# Nanobody mutations at a helix-and-strand site on a Sphingomonas protein

A tryptophan on a strand stands out at this site, which also takes in a loop and helical surface bearing acidic side chains. The target is an antibiotic biosynthesis monooxygenase family protein from a Sphingomonas bacterium, possibly a single domain of it, and the binder is a nanobody. All structures and binding effects here are model predictions, not experimental findings.

Target sequence: MSVLCTATWVIRQECADDFVTTLGGMFAETRTHDGFIGIRLLKSETAENEFILLQEWETTQHHQAYVAFRGERGDLDRLAAMTAGPTPIRYWGADPLAAA

Starting nanobody: QVQLQESGGGLVQPGGSLRLSCAASGSILYIKSMGWYRQAPGKQREQVATIIGRDKTDYADSVKGRFTISRDNAKNTVYLQMNSLKPEDTAVYYCNALFWTLEGLRVESWGQGTQVTVSS

The two are predicted to dock like this:
């Protein structure tokens, strides 16, 4: 039913603190969007300035509508300016090991 | 890869109408803008109409009041309704889009173009 969305961030060294502050400052508003379930930002244990953003939404369409909201505000451009490389997005759904 | 597919061009008499379509497909996360440019023989490509985000529009002065851009977000498709066509509108019309891909890239793409010819 729900989907997990992962976004992998590689952040320029000089921007790491600003990235965490900026992204964390968005979470209160993120939690108000239709279909939102949960969000976590995790720092890599093995690579400096690398993070994974984990989001759970009712559907991929809910996440896409949220992304459009952020895009129209310029927030995606603001975050992208802090990156050192691409930010791949992936959607994960059903657990193939769930009781079946 | 993201692909843009135009359709709807053709030959029309002055005063006539055409509707162009452009559908985006592929590994798309977010389309920041879609729009139309045109290039007449011997001239530089010029912006005609762009839709930015959900409903912000920008038109070239030469087409204001005659052309209307609209978007179907569910189909990742943009439309250009062209009314009151003039011979000066004769050109190849190109779809353009700026997007973020699921691979995490910000990309500009162009369609292959569709010919619009306005003549008696």
């Amino acid at each position: 039913m729900s989907v997990l969305c992962t976004a992998t961030w590689v952040i320029r060294q000089e921007c790491a603190d600003d990235f965490v502050t900026t992204l964390g400052g968005m979470f209160a508003e993120t939690r108000t969007h239709d279909g939102f379930i949960g969000i976590r930002l995790l720092k890599s244990e093995t690579a400096e300035n690398e993070f994974i953003l984990l989001q759970e939404w009712e559907t991929t369409q809910h996440h896409q509508a949220y992304v459009a909201f952020r895009g129209e505000r310029g927030d995606l451009d603001r975050l992208a300016a802090m990156t050192a490389g691409p930010t791949p997005i992936r959607y994960w759904g059903a657990d193939p090991l769930a009781a079946a | 890869q993201v692909q843009l597919q135009e359709s709807g061009g053709g030959l029309v008499q002055p005063g006539g109408s055409l509707r162009l379509s452009c559908a985006a497909s592929g590994s798309i996360l977010y389309i920041k803008s879609m729009g139309w440019y045109r290039q007449a023989p011997g001239k530089q490509r010029e912006q005609v109409a762009t839709i930015i985000g959900r409903d912000k529009t920008d038109y070239a002065d030469s087409v204001k009041g005659r052309f209307t851009i609209s978007r179907d977000n569910a189909k990742n498709t943009v439309y250009l309704q062209m009314n009151s066509l003039k011979p000066e509108d004769t050109a190849v019309y190109y779809c353009n889009a700026l997007f973020w891909t699921l691979e995490g890239l910000r990309v500009e793409s162009w369609g292959q173009g569709t010919q619009v010819t306005v003549s008696s």

Numbering is sequential along each chain rather than by an antibody scheme. Initially, the binder's Leu29 and Tyr30 in CDR1 lie against the target's helical surface around Val67, while Lys32 forms a salt bridge with target Asp77. CDR2 reaches target Glu72, and CDR3 spans target residues from Leu76 to Ile89.

Each round mutates the reference, meaning the best design so far. Mutated residues always belong to the binder, and their contact partners to the target.

## 1. Gly104→Leu

Gly104 in CDR3 only grazes the target's Pro86, Thr87 and Pro88. The sequence containing Gly104→Leu is predicted to bind more tightly and becomes the reference. Leucine packs against Trp9, Ala80, Thr87 and Ile89, probably filling a hydrophobic pocket that glycine leaves empty. The neighboring binder residue, Glu103, gains a backbone hydrogen bond with Thr87 and contact with Pro88.

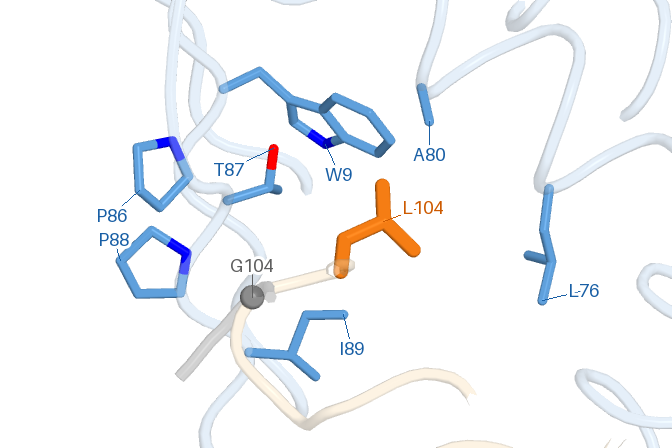
Gly104→Leu near Trp9, Ala80, Thr87 and Ile89, with the old side chain in gray, the new one in orange and target residues in blue. Dashes in these pictures mark polar contacts in a single prediction; some don't hold up in repeat predictions, and the text doesn't count them.

## 2. Trp100→Ser and Glu103→Phe

In CDR3, Trp100 rests on Leu76, Asp77 and Ala80, while Glu103 contacts Thr87 and Pro88 and forms a salt bridge with Arg90. On this prediction, the pair would make binding much weaker. The variant cannot be placed reliably on the target. Removing a broad aromatic face, a charge pair, or both could be responsible.

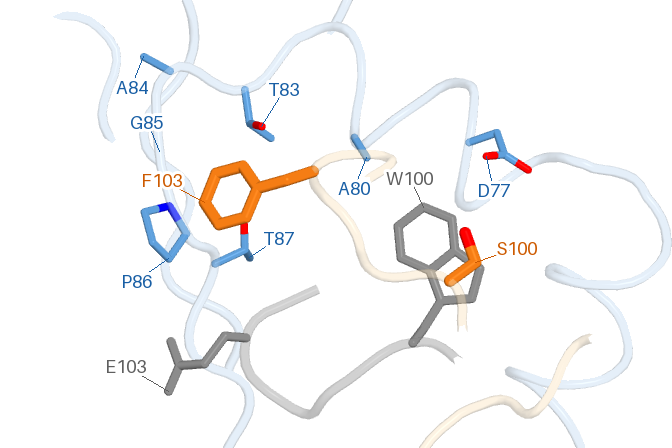
Trp100→Ser and Glu103→Phe laid onto the earlier pose, near Asp77, Ala80, Pro86 and Thr87.

## 3. Leu102→Arg and Leu104→Met

Leu102 in CDR3 packs on Ile89 and pairs with its backbone, and Leu104 occupies the Trp9 pocket. Placed in the reference, these mutations leave predicted binding about where it was and are not kept. Arg102 retains only the backbone bond. Met104 touches Trp9, Leu76, Thr87 and Ile89, suggesting that a flexible hydrophobic chain can stand in for leucine.

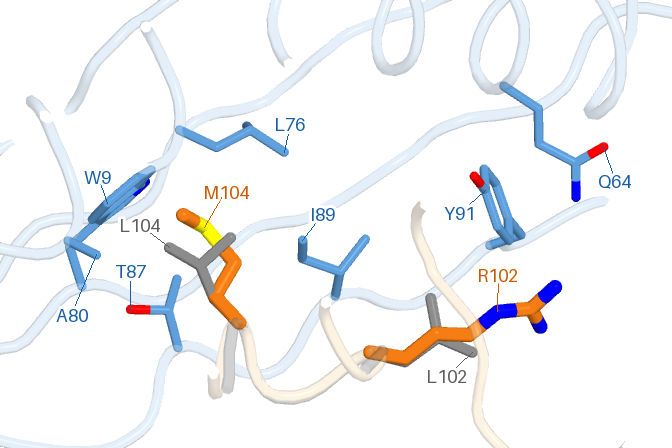
Leu102→Arg and Leu104→Met with Trp9, Leu76, Thr87 and Ile89.

## 4. Leu102→Met and Glu103→Asp

Leu102 lies against Ile89, and Glu103 engages Thr87, Pro88 and Arg90. The sequence containing both mutations is predicted to bind more tightly and becomes the reference. Met102 keeps the Ile89 contacts, reaches Tyr91 and adds a hydrogen bond from its backbone to Arg90. Asp103 gives up Pro88 but preserves the backbone bond and salt bridge, and binder Leu104 gains Leu76. A closer fit along the strand is plausible, though neither mutation can be credited alone.

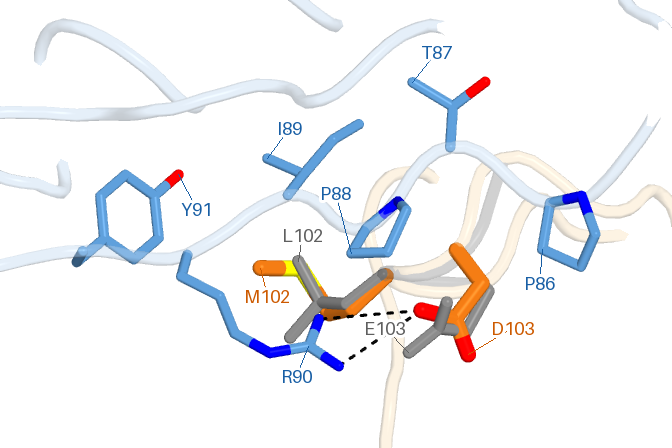
Leu102→Met and Glu103→Asp beside Thr87, Ile89, Arg90 and Tyr91.

## 5. Tyr30→Phe and Asp103→Tyr

Tyr30 covers Ala68, Gly71 and Leu76, while Asp103 bonds with Thr87 and Arg90. On this prediction, the mutations would weaken binding, so the reference stands. Phe30 loses Leu76. Tyr103 keeps the backbone bond but trades the salt bridge for packing on Pro86 and Pro88, and binder Leu104 loses Ala80. The new proline contacts apparently do not offset these losses.

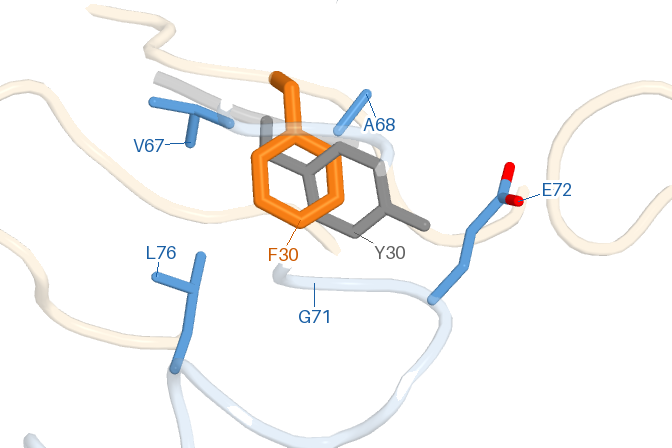
Tyr30→Phe near Ala68, Gly71 and Leu76.

## 6. Asp103→Glu and Leu104→Arg

Asp103 pairs with Thr87 and Arg90, and Leu104 sits among Trp9, Leu76, Ala80, Thr87 and Ile89. Introduced into the reference, the pair shifts predicted binding unfavorably. Glu103 keeps the same bonds, but Arg104 leaves the pocket for Pro86, probably because its charge is costly to bury. Binder Leu105 moves onto Trp9, Ala80 and Thr87 instead, while the binder's Leu29, Tyr30 and Trp100 lose some packing.

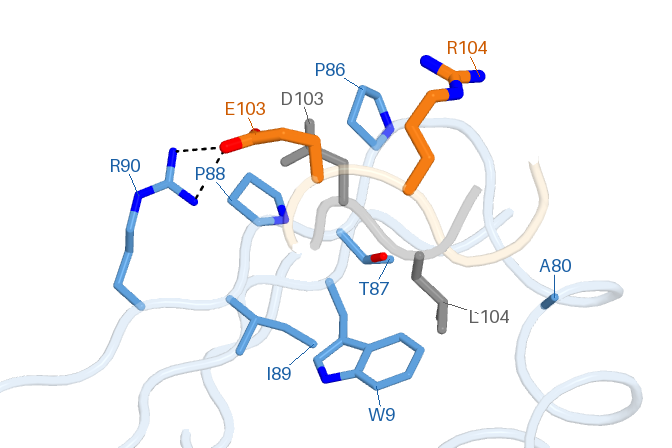
Asp103→Glu and Leu104→Arg with Trp9, Pro86, Thr87 and Arg90.

## 7. Arg54→Tyr and Leu104→Trp

The backbone of Arg54 in CDR2 hydrogen-bonds to Glu72, and Leu104 fills the pocket. The sequence containing these mutations is predicted to bind far more loosely. Tyr54 has no stable target contact. Trp104 keeps leucine's partners, adds Leu79 and bonds to the Leu76 backbone, so its contacts do not explain the drop. Crowding by the large ring and the lost Glu72 bond are both possible causes.

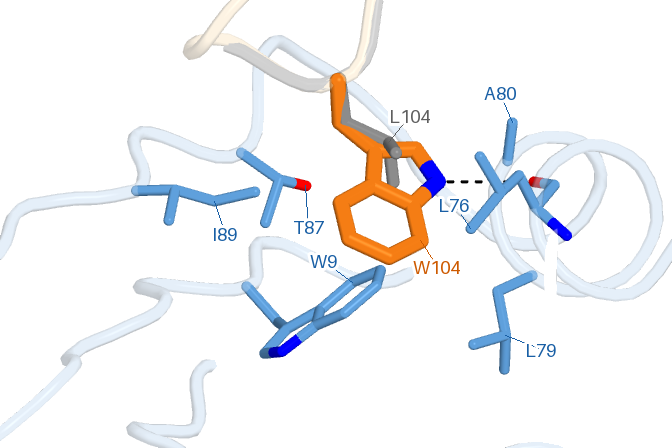
Leu104→Trp among Trp9, Leu76, Leu79, Ala80, Thr87 and Ile89.

## 8. Arg54→Lys and Arg106→Leu

Arg54 bonds through its backbone to Glu72, and Arg106 in CDR3 forms a salt bridge with Asp77. On this prediction, the pair would strengthen binding, and it is carried forward as the reference. Lys54 keeps the Glu72 bond, Leu106 makes no lasting contact, and binder Leu105 regains packing on Pro86. With a salt bridge lost, the contacts offer no clear explanation for the gain.

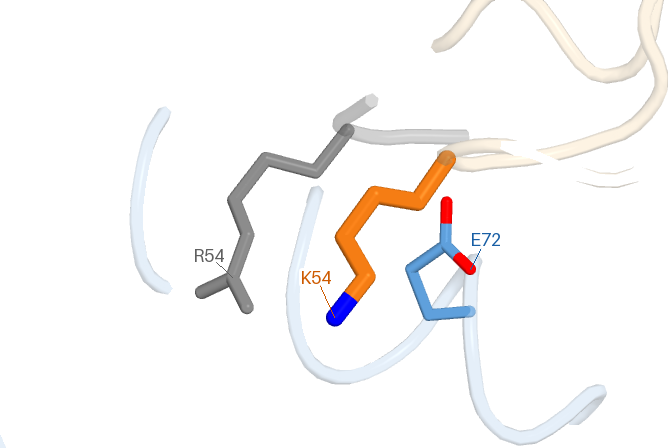
Arg54→Lys beside Glu72.

## 9. Tyr30→Glu and Leu104→Ile

Tyr30 packs on Ala68, Gly71 and Leu76 and hydrogen-bonds to Glu72, while Leu104 contacts Trp9, Leu76, Ala80 and Thr87. In the reference, these mutations shift predicted binding sharply for the worse, and no dependable pose emerges. Glutamate may be repelled by Glu72, and isoleucine, which branches closer to the backbone, may fit the pocket poorly.

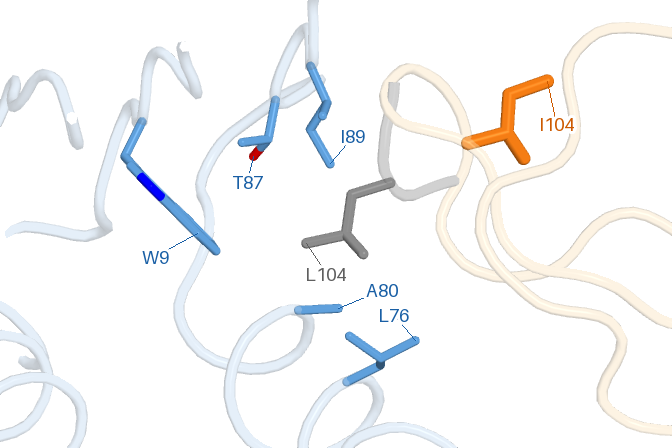
Leu104→Ile laid onto the earlier pose, near Trp9, Leu76, Ala80 and Thr87.

## 10. Leu104→Thr and Leu105→Arg

Leu104 occupies the pocket, and its CDR3 neighbor Leu105 rests on Pro86. The sequence containing both mutations is predicted to bind far more loosely. Thr104 bonds to the Thr87 backbone and touches Ile89 but misses Trp9, Leu76 and Ala80, while Arg105 finds no steady partner. The binder's bonds to Arg90 disappear, and binder Asp55 approaches the like-charged Glu72. Lost hydrophobic packing probably contributes.

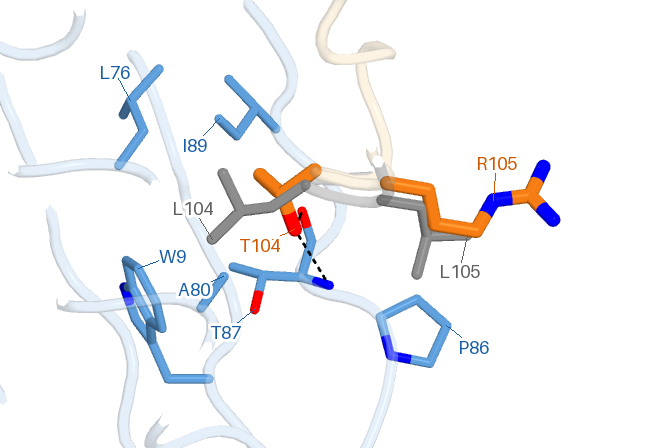
Leu104→Thr and Leu105→Arg with Trp9, Pro86, Thr87 and Ile89.

## 11. Thr101→Asn

Thr101 in CDR3 has no persistent target contact. On this prediction, Thr101→Asn would make binding essentially no different, and it is not kept. Asparagine also stays clear of the target, which likely explains why the exchange matters little.

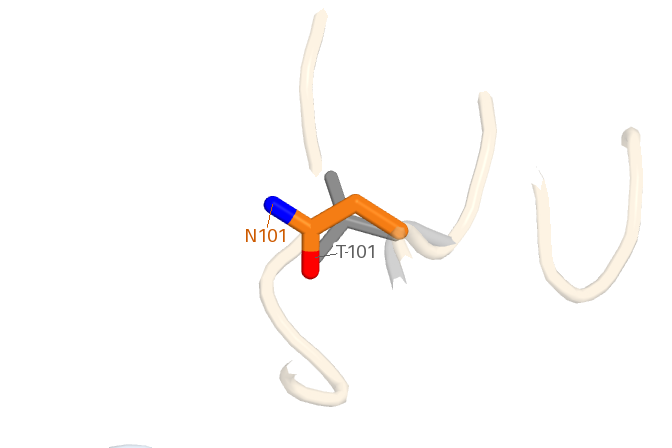
Thr101→Asn, with no target residue close enough to be drawn.

## 12. Gly53→Tyr and Leu104→Asn

Gly53 in CDR2 just brushes Glu72, and Leu104 packs in the Trp9 pocket. Added to the reference, the mutations shift predicted binding very unfavorably. Tyr53 packs on Glu72, but binder Lys54 loses its bond to that residue. Asn104 touches only Ile89. Although close to leucine in size, its polar amide probably suits the pocket poorly.

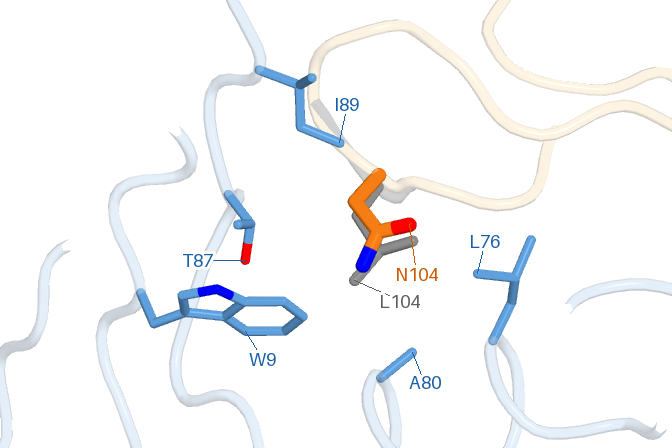
Leu104→Asn near Trp9, Leu76, Ala80, Thr87 and Ile89.

## 13. Leu104→Lys

Leu104 contacts Trp9, Leu76, Ala80 and Thr87. The sequence containing Leu104→Lys is predicted to bind far more loosely. Lysine makes no stable contact, binder Leu105 slides from Pro86 to Ala80 and Thr87, and the binder's Leu29 and Trp100 lose some packing. This single mutation isolates position 104 and suggests that the pocket excludes a charged group.

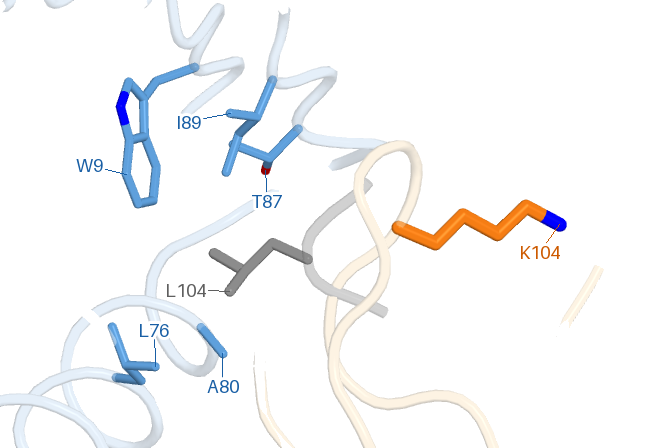
Leu104→Lys with Trp9, Leu76, Ala80 and Thr87.

## 14. Trp100→Ile and Asp103→Tyr

Trp100 spans Leu76, Asp77 and Ala80, and Asp103 bonds with Thr87 and Arg90. On this prediction, the pair would make binding weaker. Ile100 reaches only Leu76, and Tyr103 again exchanges the salt bridge for the prolines. The binder's Met102, Leu104 and Leu105 also lose contacts, suggesting that CDR3 sits less snugly.

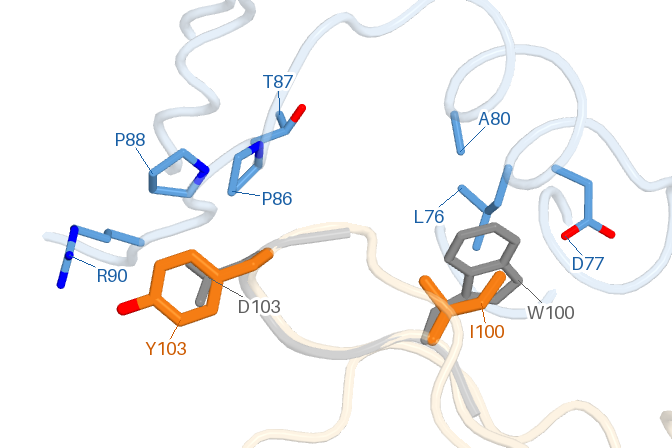
Trp100→Ile and Asp103→Tyr near Leu76, Asp77, Pro86, Pro88 and Arg90.

## 15. Trp100→Ile

The ring of Trp100 lies across Leu76, Asp77 and Ala80. Placed alone in the reference, Trp100→Ile shifts predicted binding unfavorably. Isoleucine keeps only Leu76, and binder Leu104 loses its own contact with that residue. Hydrophobicity alone appears insufficient here, as the ring's breadth probably both covers the helix and supports the neighboring packing.

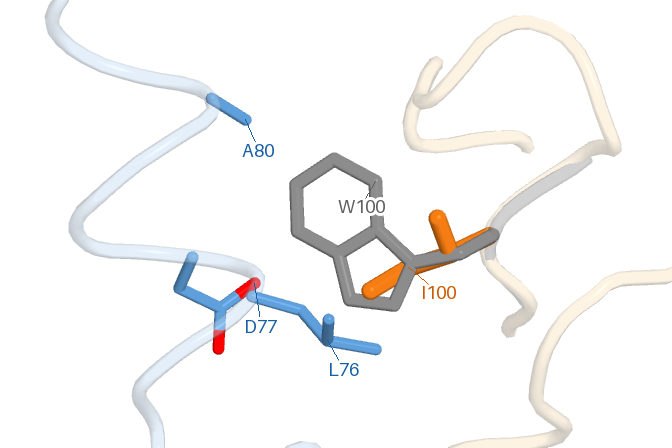
Trp100→Ile beside Leu76, Asp77 and Ala80.

## 16. Asp103→Ser

Asp103 has a backbone bond with Thr87 and a salt bridge with Arg90. The sequence containing Asp103→Ser is predicted to bind about as tightly, and the reference stands. Serine preserves the backbone bond, while the salt bridge and binder Met102's bond to Arg90 vanish. Those Arg90 interactions therefore seem to add little, perhaps because water competes for them.

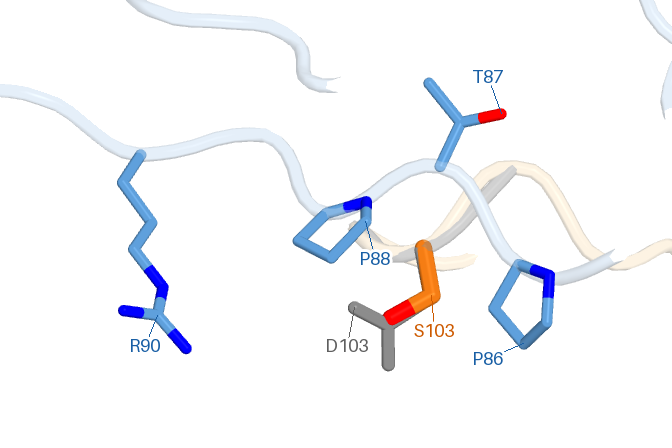
Asp103→Ser near Thr87 and Arg90.

## The final design and what the target favors

The best design is the reference from round 8, carrying Arg54→Lys, Leu102→Met, Glu103→Asp, Leu104→Leu's parent change Gly104→Leu, and Arg106→Leu. It is predicted to bind far better than the start, with a confidently modelled interface.

Final nanobody: QVQLQESGGGLVQPGGSLRLSCAASGSILYIKSMGWYRQAPGKQREQVATIIGKDKTDYADSVKGRFTISRDNAKNTVYLQMNSLKPEDTAVYYCNALFWTMDLLLVESWGQGTQVTVSS

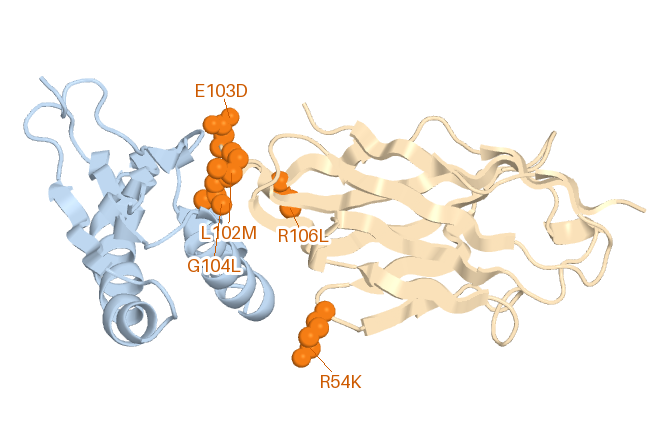
The final complex, with the target in pale blue, the binder in pale orange and side chains that differ from the start as orange spheres.

The predictions chiefly favor a medium-sized hydrophobic side chain at binder position 104, set among the target's Trp9, Leu76, Ala80 and Thr87. Leucine does best, and methionine appears tolerated. Lysine alone is very damaging, and designs with arginine, asparagine, threonine, isoleucine or tryptophan there also fare worse, though each carries another mutation. Binder position 100 favors tryptophan's broad ring against the target helix, so smaller replacements are best avoided.

Binder positions 102 and 103 pair their backbones with target Ile89 and Thr87. Methionine at 102 extends the packing to Tyr91, while 103 accepts aspartate or serine and appears not to need its salt bridge. Designs with an aromatic residue at 103 fare worse, though it is never tested alone. On similarly indirect evidence, the predictions favor keeping binder Tyr30 against the helical surface, Leu105 on Pro86, and the backbone bond from position 54 to Glu72, while avoiding acidic side chains near that target glutamate.